# Shaping a minibinder against a Geoglobus MoaD family protein

The target is a MoaD family protein from Geoglobus: MVVIELFATLRERYGKRAEVDARTLEEAVRKACEVFGEEFYREVYEEDGTLRDDRIILINGRNVKDMEKIPELREGDRIAIFPPIAGG

The starting binder: QPVYRLPGMGPESMRILLTQARKQGDPELARRIREAARNGDKEAFRAAAEQLESEQVREFAAALLEGQ

Co-folded model of the target and the binder:
């Protein structure tokens, strides 16, 4: 099982947490829609299936944008998802 | 390659934190965050991050530390 935690306005709108059985980030997000609602998918992915550029996603405390590639998920992995952080 | 001894602190994560400190007009805070991350000092990093004025950025910083 992998844990997905939502923060800030995502937590408020969709819920705090989902547990899913998934081997990839996309599979985890897709299955989490069964918990958070179908609208949640587009918070993370664009219509064409690519990750939205302004979302912040941590896997076990590591930002996916700081990784060379997004690893396959393992039992007990924790995914944290934040809405855009105002840069401004 | 890695600039920071805190393992979760890659360049994109650091950019997010330092951008918030600069937005607050606090270059000293930006320096403390960078130095704590470079030295691997989790307590100094946590203390500096608590001075970030965005609740969302503070939660982000805490989540990075959970990966340490």
């Amino acid at each position: 099982m992998v844990v997905i935690e939502l923060f800030a306005t995502l937590r408020e709108r969709y819920g705090k947490r989902a547990e899913v059985d998934a081997r990839t980030l996309e599979e985890a997000v897709r299955k989490a829609c069964e918990v958070f609602g179908e609208e949640f998918y587009r918070e993370v992915y664009e219509e064409d299936g690519t990750l939205r550029d302004d979302r912040i996603i941590l896997i076990n405390g590591r930002n996916v944008k700081d990784m060379e590639k997004i690893p396959e998920l393992r039992e007990g992995d924790r995914i944290a998802i934040f809405p855009p952080i105002a840069g401004g | 390659q890695p600039v920071y001894r805190l393992p979760g602190m890659g360049p994109e994560s650091m950019r997010i934190l330092l951008t918030q400190a600069r937005k607050q007009g606090d270059p000293e805070l930006a320096r403390r965050i960078r130095e704590a991350a470079r030295n691997g000092d989790k307590e100094a990093f946590r203390a500096a991050a608590e001075q970030l004025e965005s609740e969302q950025v503070r939660e982000f910083a805490a989540a990075l530390l959970e990966g340490q």

All structures and outcomes here are computed rather than measured, and real binding may differ.

## The target's tail and the Asp66 edge

Does the binder gain or lose affinity with arginine in place of Lys23?

Prediction: Neither; affinity is conserved. In helix 1, Lys23 only grazes target Ala86 and Gly87. Arginine rests against Gly87 without evident benefit, so the starting design remains the baseline, the best so far.

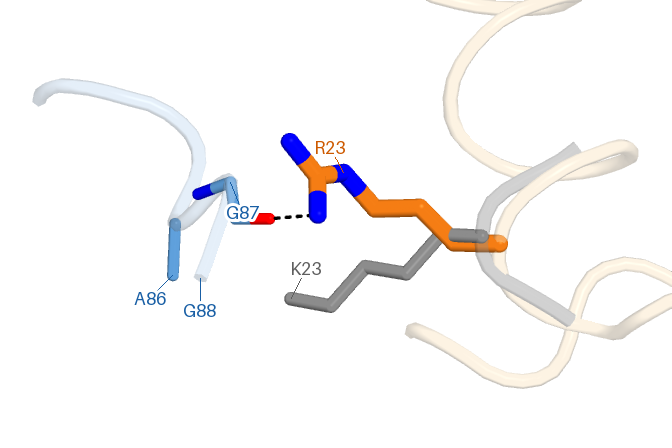
Arginine (orange) in place of Lys23 (gray), with target Ala86, Gly87 and Gly88 (blue). Only one of the repeated predictions is pictured each time, with dashes for its possible hydrogen bonds; the text counts only contacts that most of the models share.

Is a variant with alanine in place of Gly10 and serine in place of Arg15 better, worse or tied?

Prediction: Worse. Ala10, in a loop, settles against target Asp66, while position 15 has no lasting contact either way. Binder Ser13 loses its hydrogen bond to target Asn63, a possible cost that neither change can be singled out for.

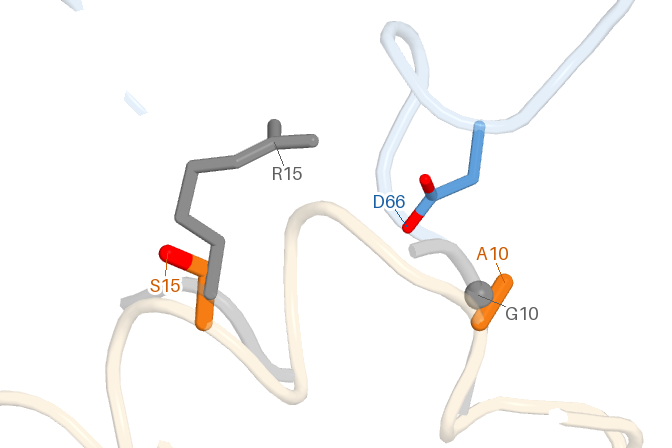
Alanine in place of Gly10 and serine in place of Arg15, with target Asp66.

How would binding shift with tryptophan in place of Glu12 and isoleucine in place of Val57?

Prediction: It would probably not shift. Trp12 keeps glutamate's contacts with target Lys65 and Asp66 and adds packing against Asp66. In helix 4, Ile57 meets target Ile85 as valine does. Binder Gln56 loses its hydrogen bond to target Pro84 and binder Phe60 leaves Ile85, perhaps offsetting any gain.

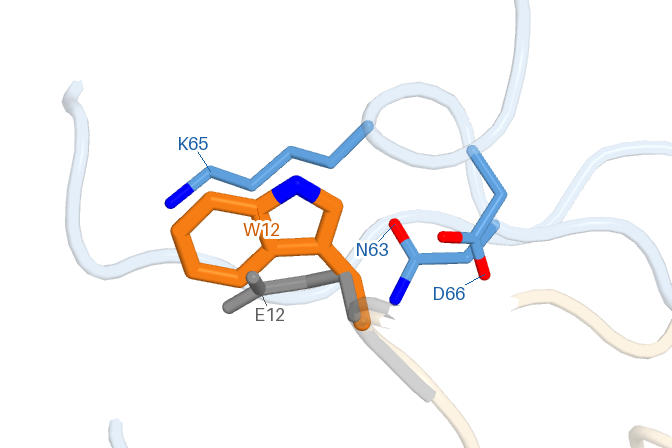
Tryptophan in place of Glu12, with target Asn63, Lys65 and Asp66.

## The hydrophobic strands and their rim

Do arginine in place of Pro11 and valine in place of Ala63 improve complementarity?

Prediction: Yes, binding improves, and both changes enter the baseline. Binder Arg11 makes a backbone hydrogen bond to target Asp66, which proline hardly reaches. Ala63 meets only target Phe82, whereas valine also reaches Phe7, Leu58 and Ala80, and binder Glu59 gains contact with Phe82. Valine's branched side chain plausibly fills this hydrophobic patch better, though either change could be responsible.

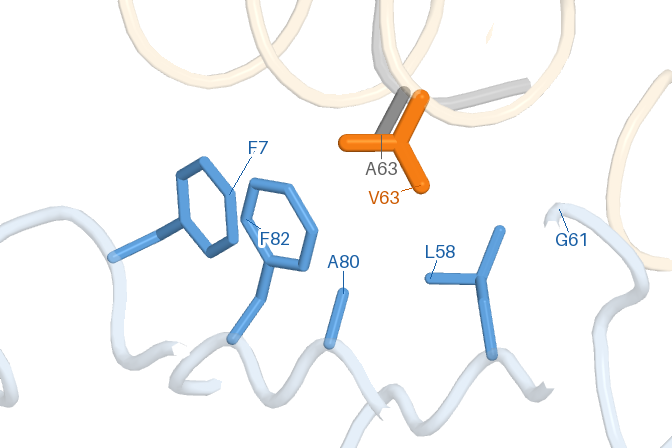
Valine in place of Ala63, with target Phe7, Leu58, Ala80 and Phe82.

Weaker or stronger: the binder with alanine in place of Ile16 and proline in place of Val63?

Prediction: Much weaker. In the baseline, Ile16 lies against target Ile56 and Ile85, and Val63 covers the hydrophobic patch. The variant cannot be placed reliably on the target. Alanine removes nonpolar bulk and proline tends to break helices, so either could be to blame.

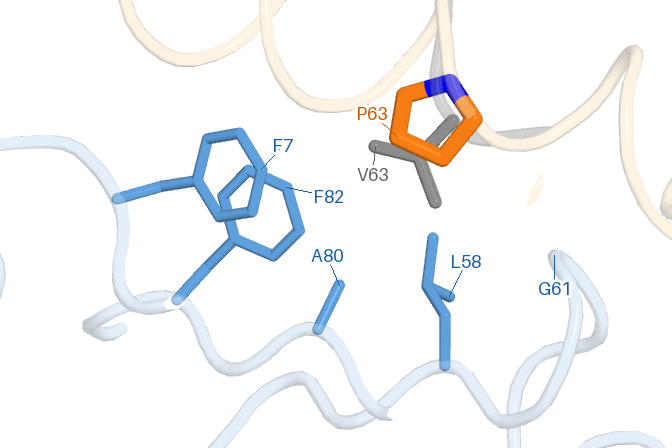
Proline in place of Val63, with target Phe7, Leu58, Ala80 and Phe82.

Does arginine in place of both Glu12 and Ser13 disrupt association?

Prediction: Yes, severely. Arg12 still touches target Lys65, but now brings like charges together. Arg13 trades serine's hydrogen bonds to target Asn63 and Asp66 for a salt bridge with Asp66 and a bond to the Gly61 backbone. Binder Ile16 also leaves target Ile56. Repulsion and lost packing may outweigh the new contacts.

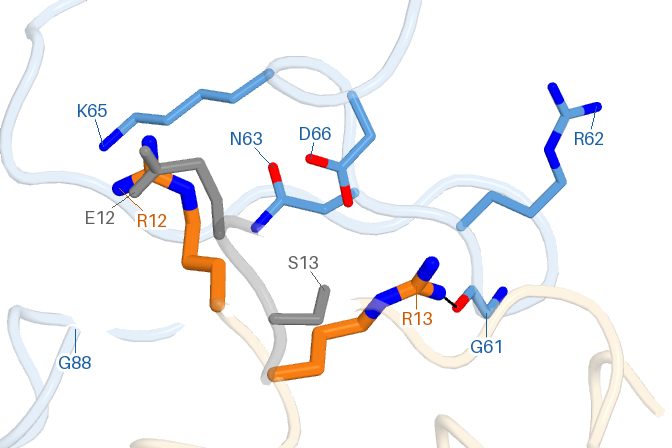
Arginine in place of Glu12 and Ser13, with target Gly61, Asn63, Lys65 and Asp66.

Is affinity gained or lost with phenylalanine in place of Val57 and tryptophan in place of Phe60?

Prediction: A great deal is lost. Phe57 still meets target Ile85, but Trp60 gives up that contact while keeping target Ile56, Leu58 and Phe82. Binder Ile16, Glu59 and Val63 also lose some packing, suggesting that the larger rings together crowd the interface.

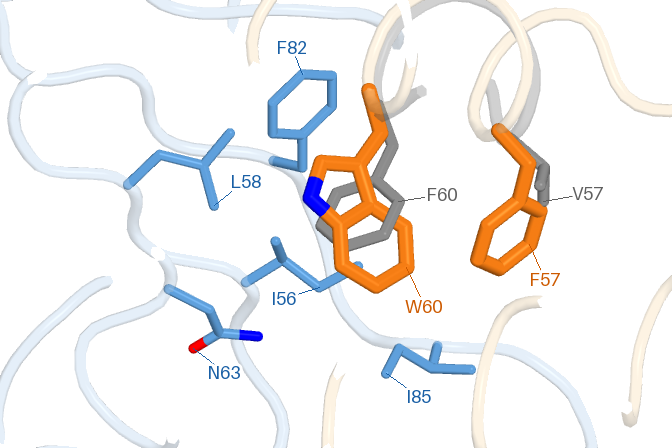
Phenylalanine in place of Val57 and tryptophan in place of Phe60, with target Ile56, Leu58, Phe82 and Ile85.

Better, worse or a tie: leucine in place of Glu12?

Prediction: A tie. Leucine preserves the packing against target Lys65 and the backbone hydrogen bond to Asp66. Helix 1 gains contacts along the target's tail, while binder Val57 leaves target Ile85. As with tryptophan, a negative charge at position 12 seems dispensable.

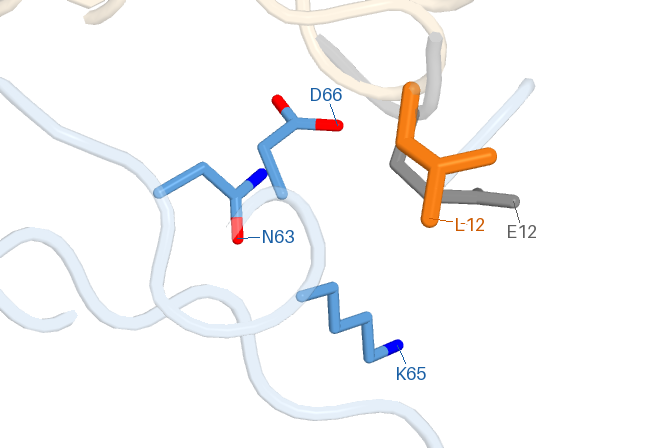
Leucine in place of Glu12, with target Asn63, Lys65 and Asp66.

What happens to binding with serine in place of Gly10 and aspartate in place of Glu59?

Prediction: It likely weakens. Asp59 stays against target Phe7 and Phe82 but loses the salt bridge to target Arg11, presumably because it is shorter. Ser10 gains a hydrogen bond to target Asp66, while binder Arg11 and Glu12 lose theirs. Either site could account for the decline.

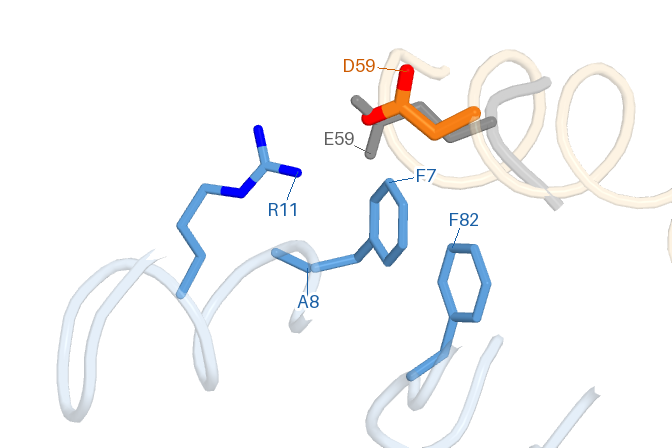
Aspartate in place of Glu59, with target Phe7, Arg11 and Phe82.

## Around Ile85 and the flanking loops

Is complementarity improved by valine in place of Ser13 and aspartate in place of Gln56?

Prediction: No, binding is about the same. Val13 gives up serine's hydrogen bonds. Asp56 keeps only target Ala8, losing glutamine's contact with Ile85 and its bonds to the Pro83 and Pro84 backbone. Binder Glu12 may compensate through a new hydrogen bond to target Asn63 and a salt bridge with Lys65.

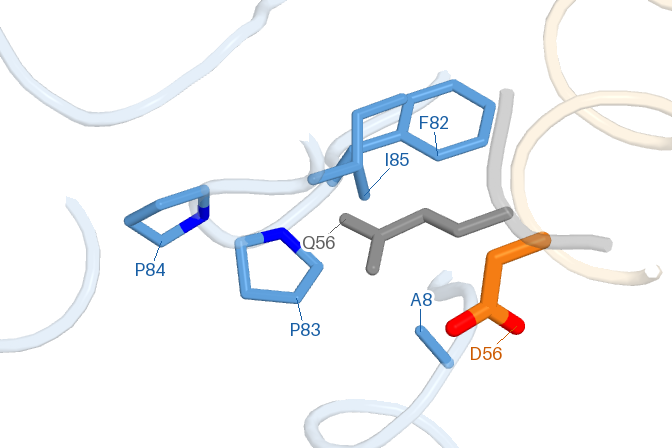
Aspartate in place of Gln56, with target Ala8, Pro83, Pro84 and Ile85.

Is the binder weaker or stronger with tyrosine in place of Val57?

Prediction: Weaker. Valine sits against target Ile85, whereas tyrosine only skims Ile85 and Ala86. Binder Glu59 and Phe60 lose contact with target Phe82 and Ile85, respectively. This lone change suggests that the site suits a compact aliphatic side chain better than a large ring.

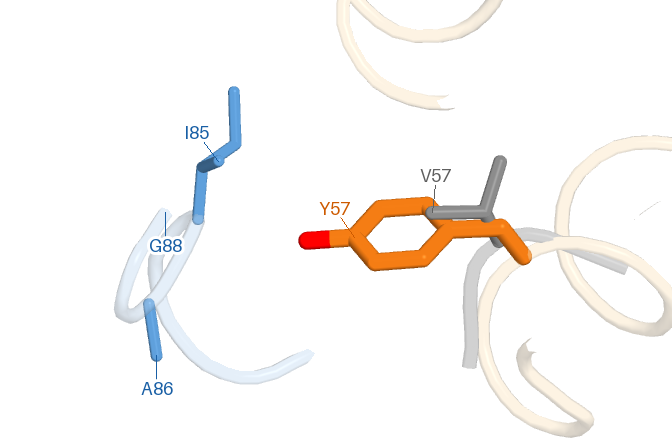
Tyrosine in place of Val57, with target Ile85, Ala86 and Gly88.

Do alanine in place of Gly10 and arginine in place of Glu53 disrupt association?

Prediction: No, they promote it, and both join the baseline. Ala10 contacts target Asp66 more fully than glycine, and binder Gln20 now meets target Ile85 and bonds to the Ala86 backbone. Loop position 53 has no stable target contact before or after. Because Ala10 also appears in an earlier losing pair, Arg53 may help indirectly, but the contacts do not show how.

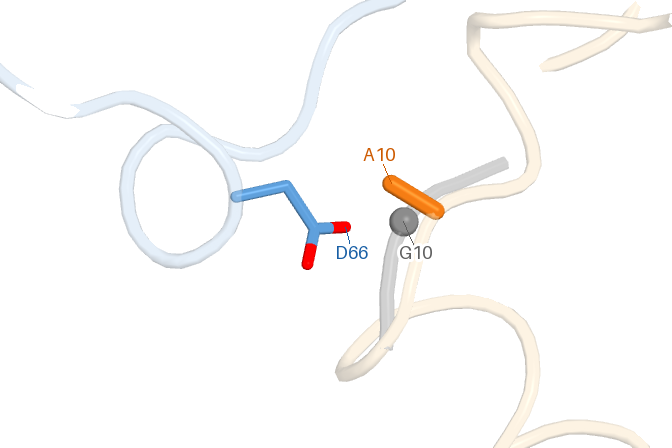
Alanine in place of Gly10, with target Asp66.

Does affinity rise or fall with threonine in place of Ala10 and alanine in place of Gln56?

Prediction: It falls sharply. Ala56 loses the bonds to target Pro83 and Pro84 and scarcely reaches Ala8 or Ile85. Thr10 stays against target Asp66, but binder Arg11, Glu12 and Ser13 lose hydrogen bonds along that edge. Loosening both helices together may explain the size of the drop.

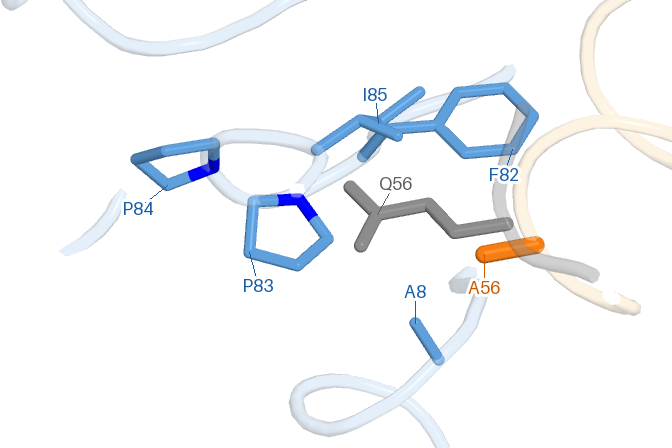
Alanine in place of Gln56, with target Ala8, Pro83, Pro84 and Ile85.

Does alanine in place of Gly67 come out better, worse or tied?

Prediction: Better, and this variant becomes the baseline. Near the binder's C terminus, glycine's backbone hydrogen bond to target Arg62 gives way to packing against Gly61, and binder Glu66 gains a salt bridge with target Arg78. Alanine, being less flexible, may steady the end of helix 4.

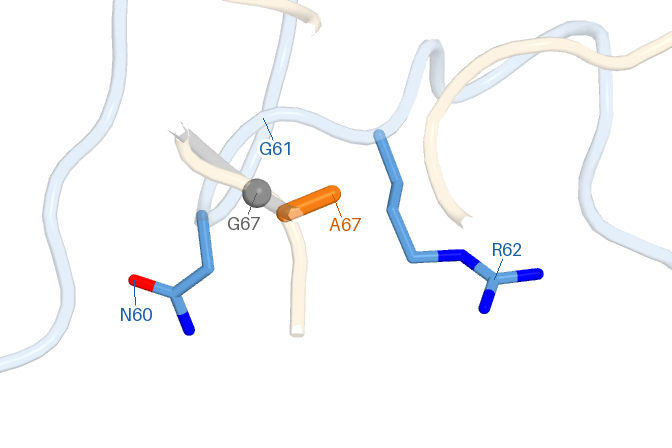
Alanine in place of Gly67, with target Asn60, Gly61 and Arg62.

How would binding respond to serine in place of Arg15 and methionine in place of Gln56?

Prediction: It would likely weaken greatly. Ser15 loses a glancing contact with target Gly88. Met56 keeps glutamine's packing and adds target Phe82, but cannot donate hydrogen bonds to Pro83 and Pro84. Binder Gln20 and Val57 both leave target Ile85, which may contribute.

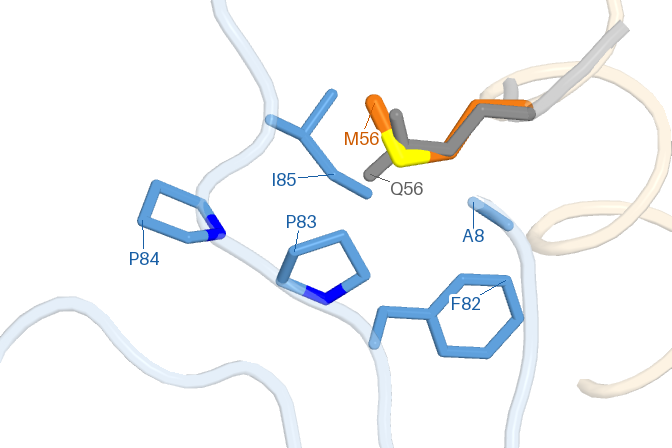
Methionine in place of Gln56, with target Phe82, Pro83, Pro84 and Ile85.

Does serine in place of Arg15, on its own, improve complementarity?

Prediction: No, binding is essentially unchanged. Only the faint contact with target Gly88 disappears, so this change alone does not explain the preceding loss.

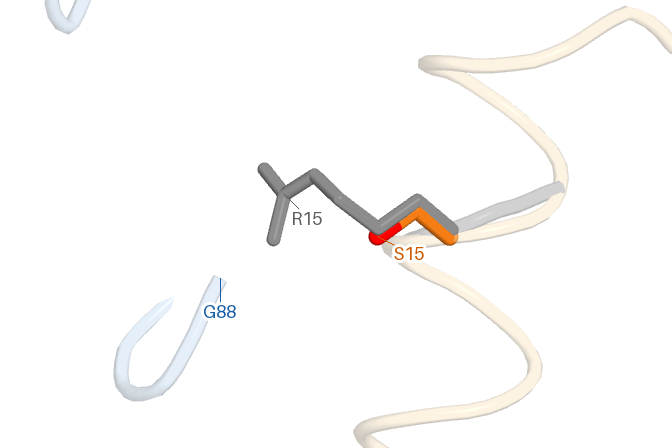
Serine in place of Arg15, with target Gly88.

Weaker or stronger: lysine in place of the binder's Arg11?

Prediction: Neither. The hydrogen bond to target Asp66 comes from the backbone, and lysine preserves it along with the positive charge. The baseline keeps arginine.

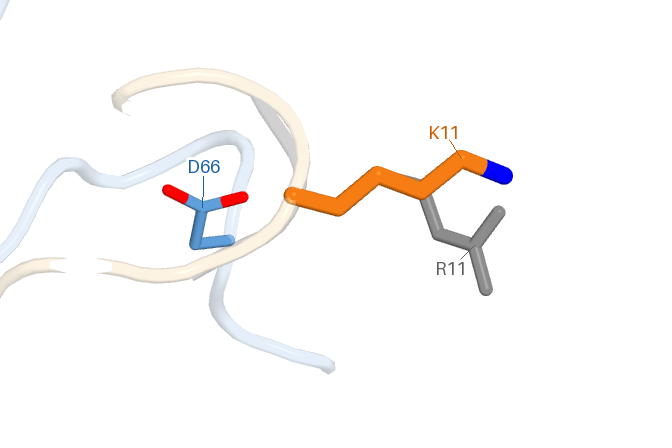
Lysine in place of binder Arg11, with target Asp66.

Is association disrupted by arginine in place of Lys23 and methionine in place of Gln56?

Prediction: No, it is largely unaffected. Arg23 stays against target Gly87 but drops the bond that lysine now makes to the Ala86 backbone. Met56 again exchanges hydrogen bonds for contact with target Phe82, though binder Gln20 holds on to target Ile85 this time. Methionine thus seems tolerable, and the contacts do not fully explain its poor showing alongside Ser15.

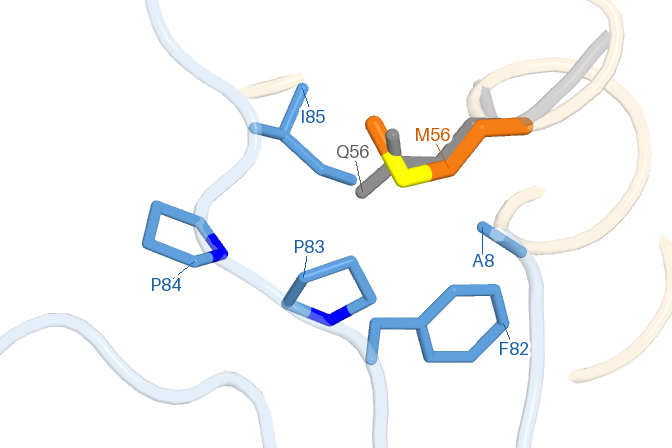
Methionine in place of Gln56, with target Ala8, Phe82, Pro83 and Ile85.

## The whole interface

The best design carries Ala10, Arg11, Arg53, Val63 and Ala67, and is predicted to bind far better than the start: QPVYRLPGMARESMRILLTQARKQGDPELARRIREAARNGDKEAFRAAAEQLRSEQVREFAAVLLEAQ

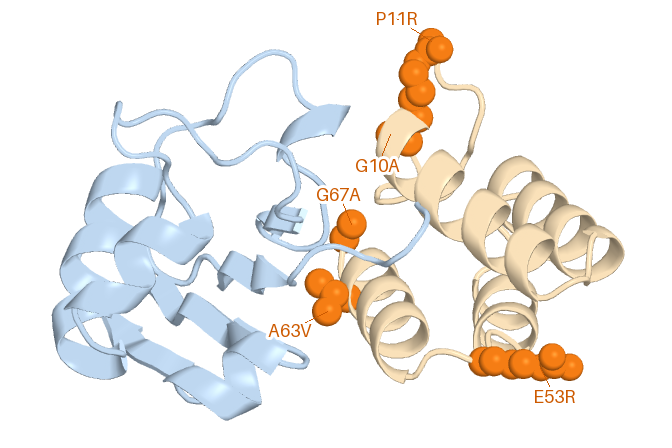
The final complex, with the target pale blue, the binder pale orange and side chains that differ from the start as orange spheres.

What does this target want? The predictions favor a closely fitted hydrophobic center, with binder Ile16, Val57, Phe60, Val63 and Leu64 covering the target's strands and Ile85. Valine or isoleucine suits position 57, and valine appears to suit position 63.

At the rim, they favor alanine at binder position 67 and, less certainly, at 10. Binder Glu59 and Glu66 supply acids long enough to reach target Arg11 and Arg78. The start of helix 1 offers backbone hydrogen bonds to target Asp66, while polar Gln20, Lys23 and Gln56 on the binder bond to the backbone of the target's tail. Glutamine is the safest choice at 56, although aspartate and methionine pass in some pairings.

The predictions argue against tyrosine at binder position 57. From paired changes only, they also caution against enlarging 57 and 60 together, proline at 63, alanine at 16 or 56, a shorter acid at 59, and arginines at 12 and 13 beside target Lys65.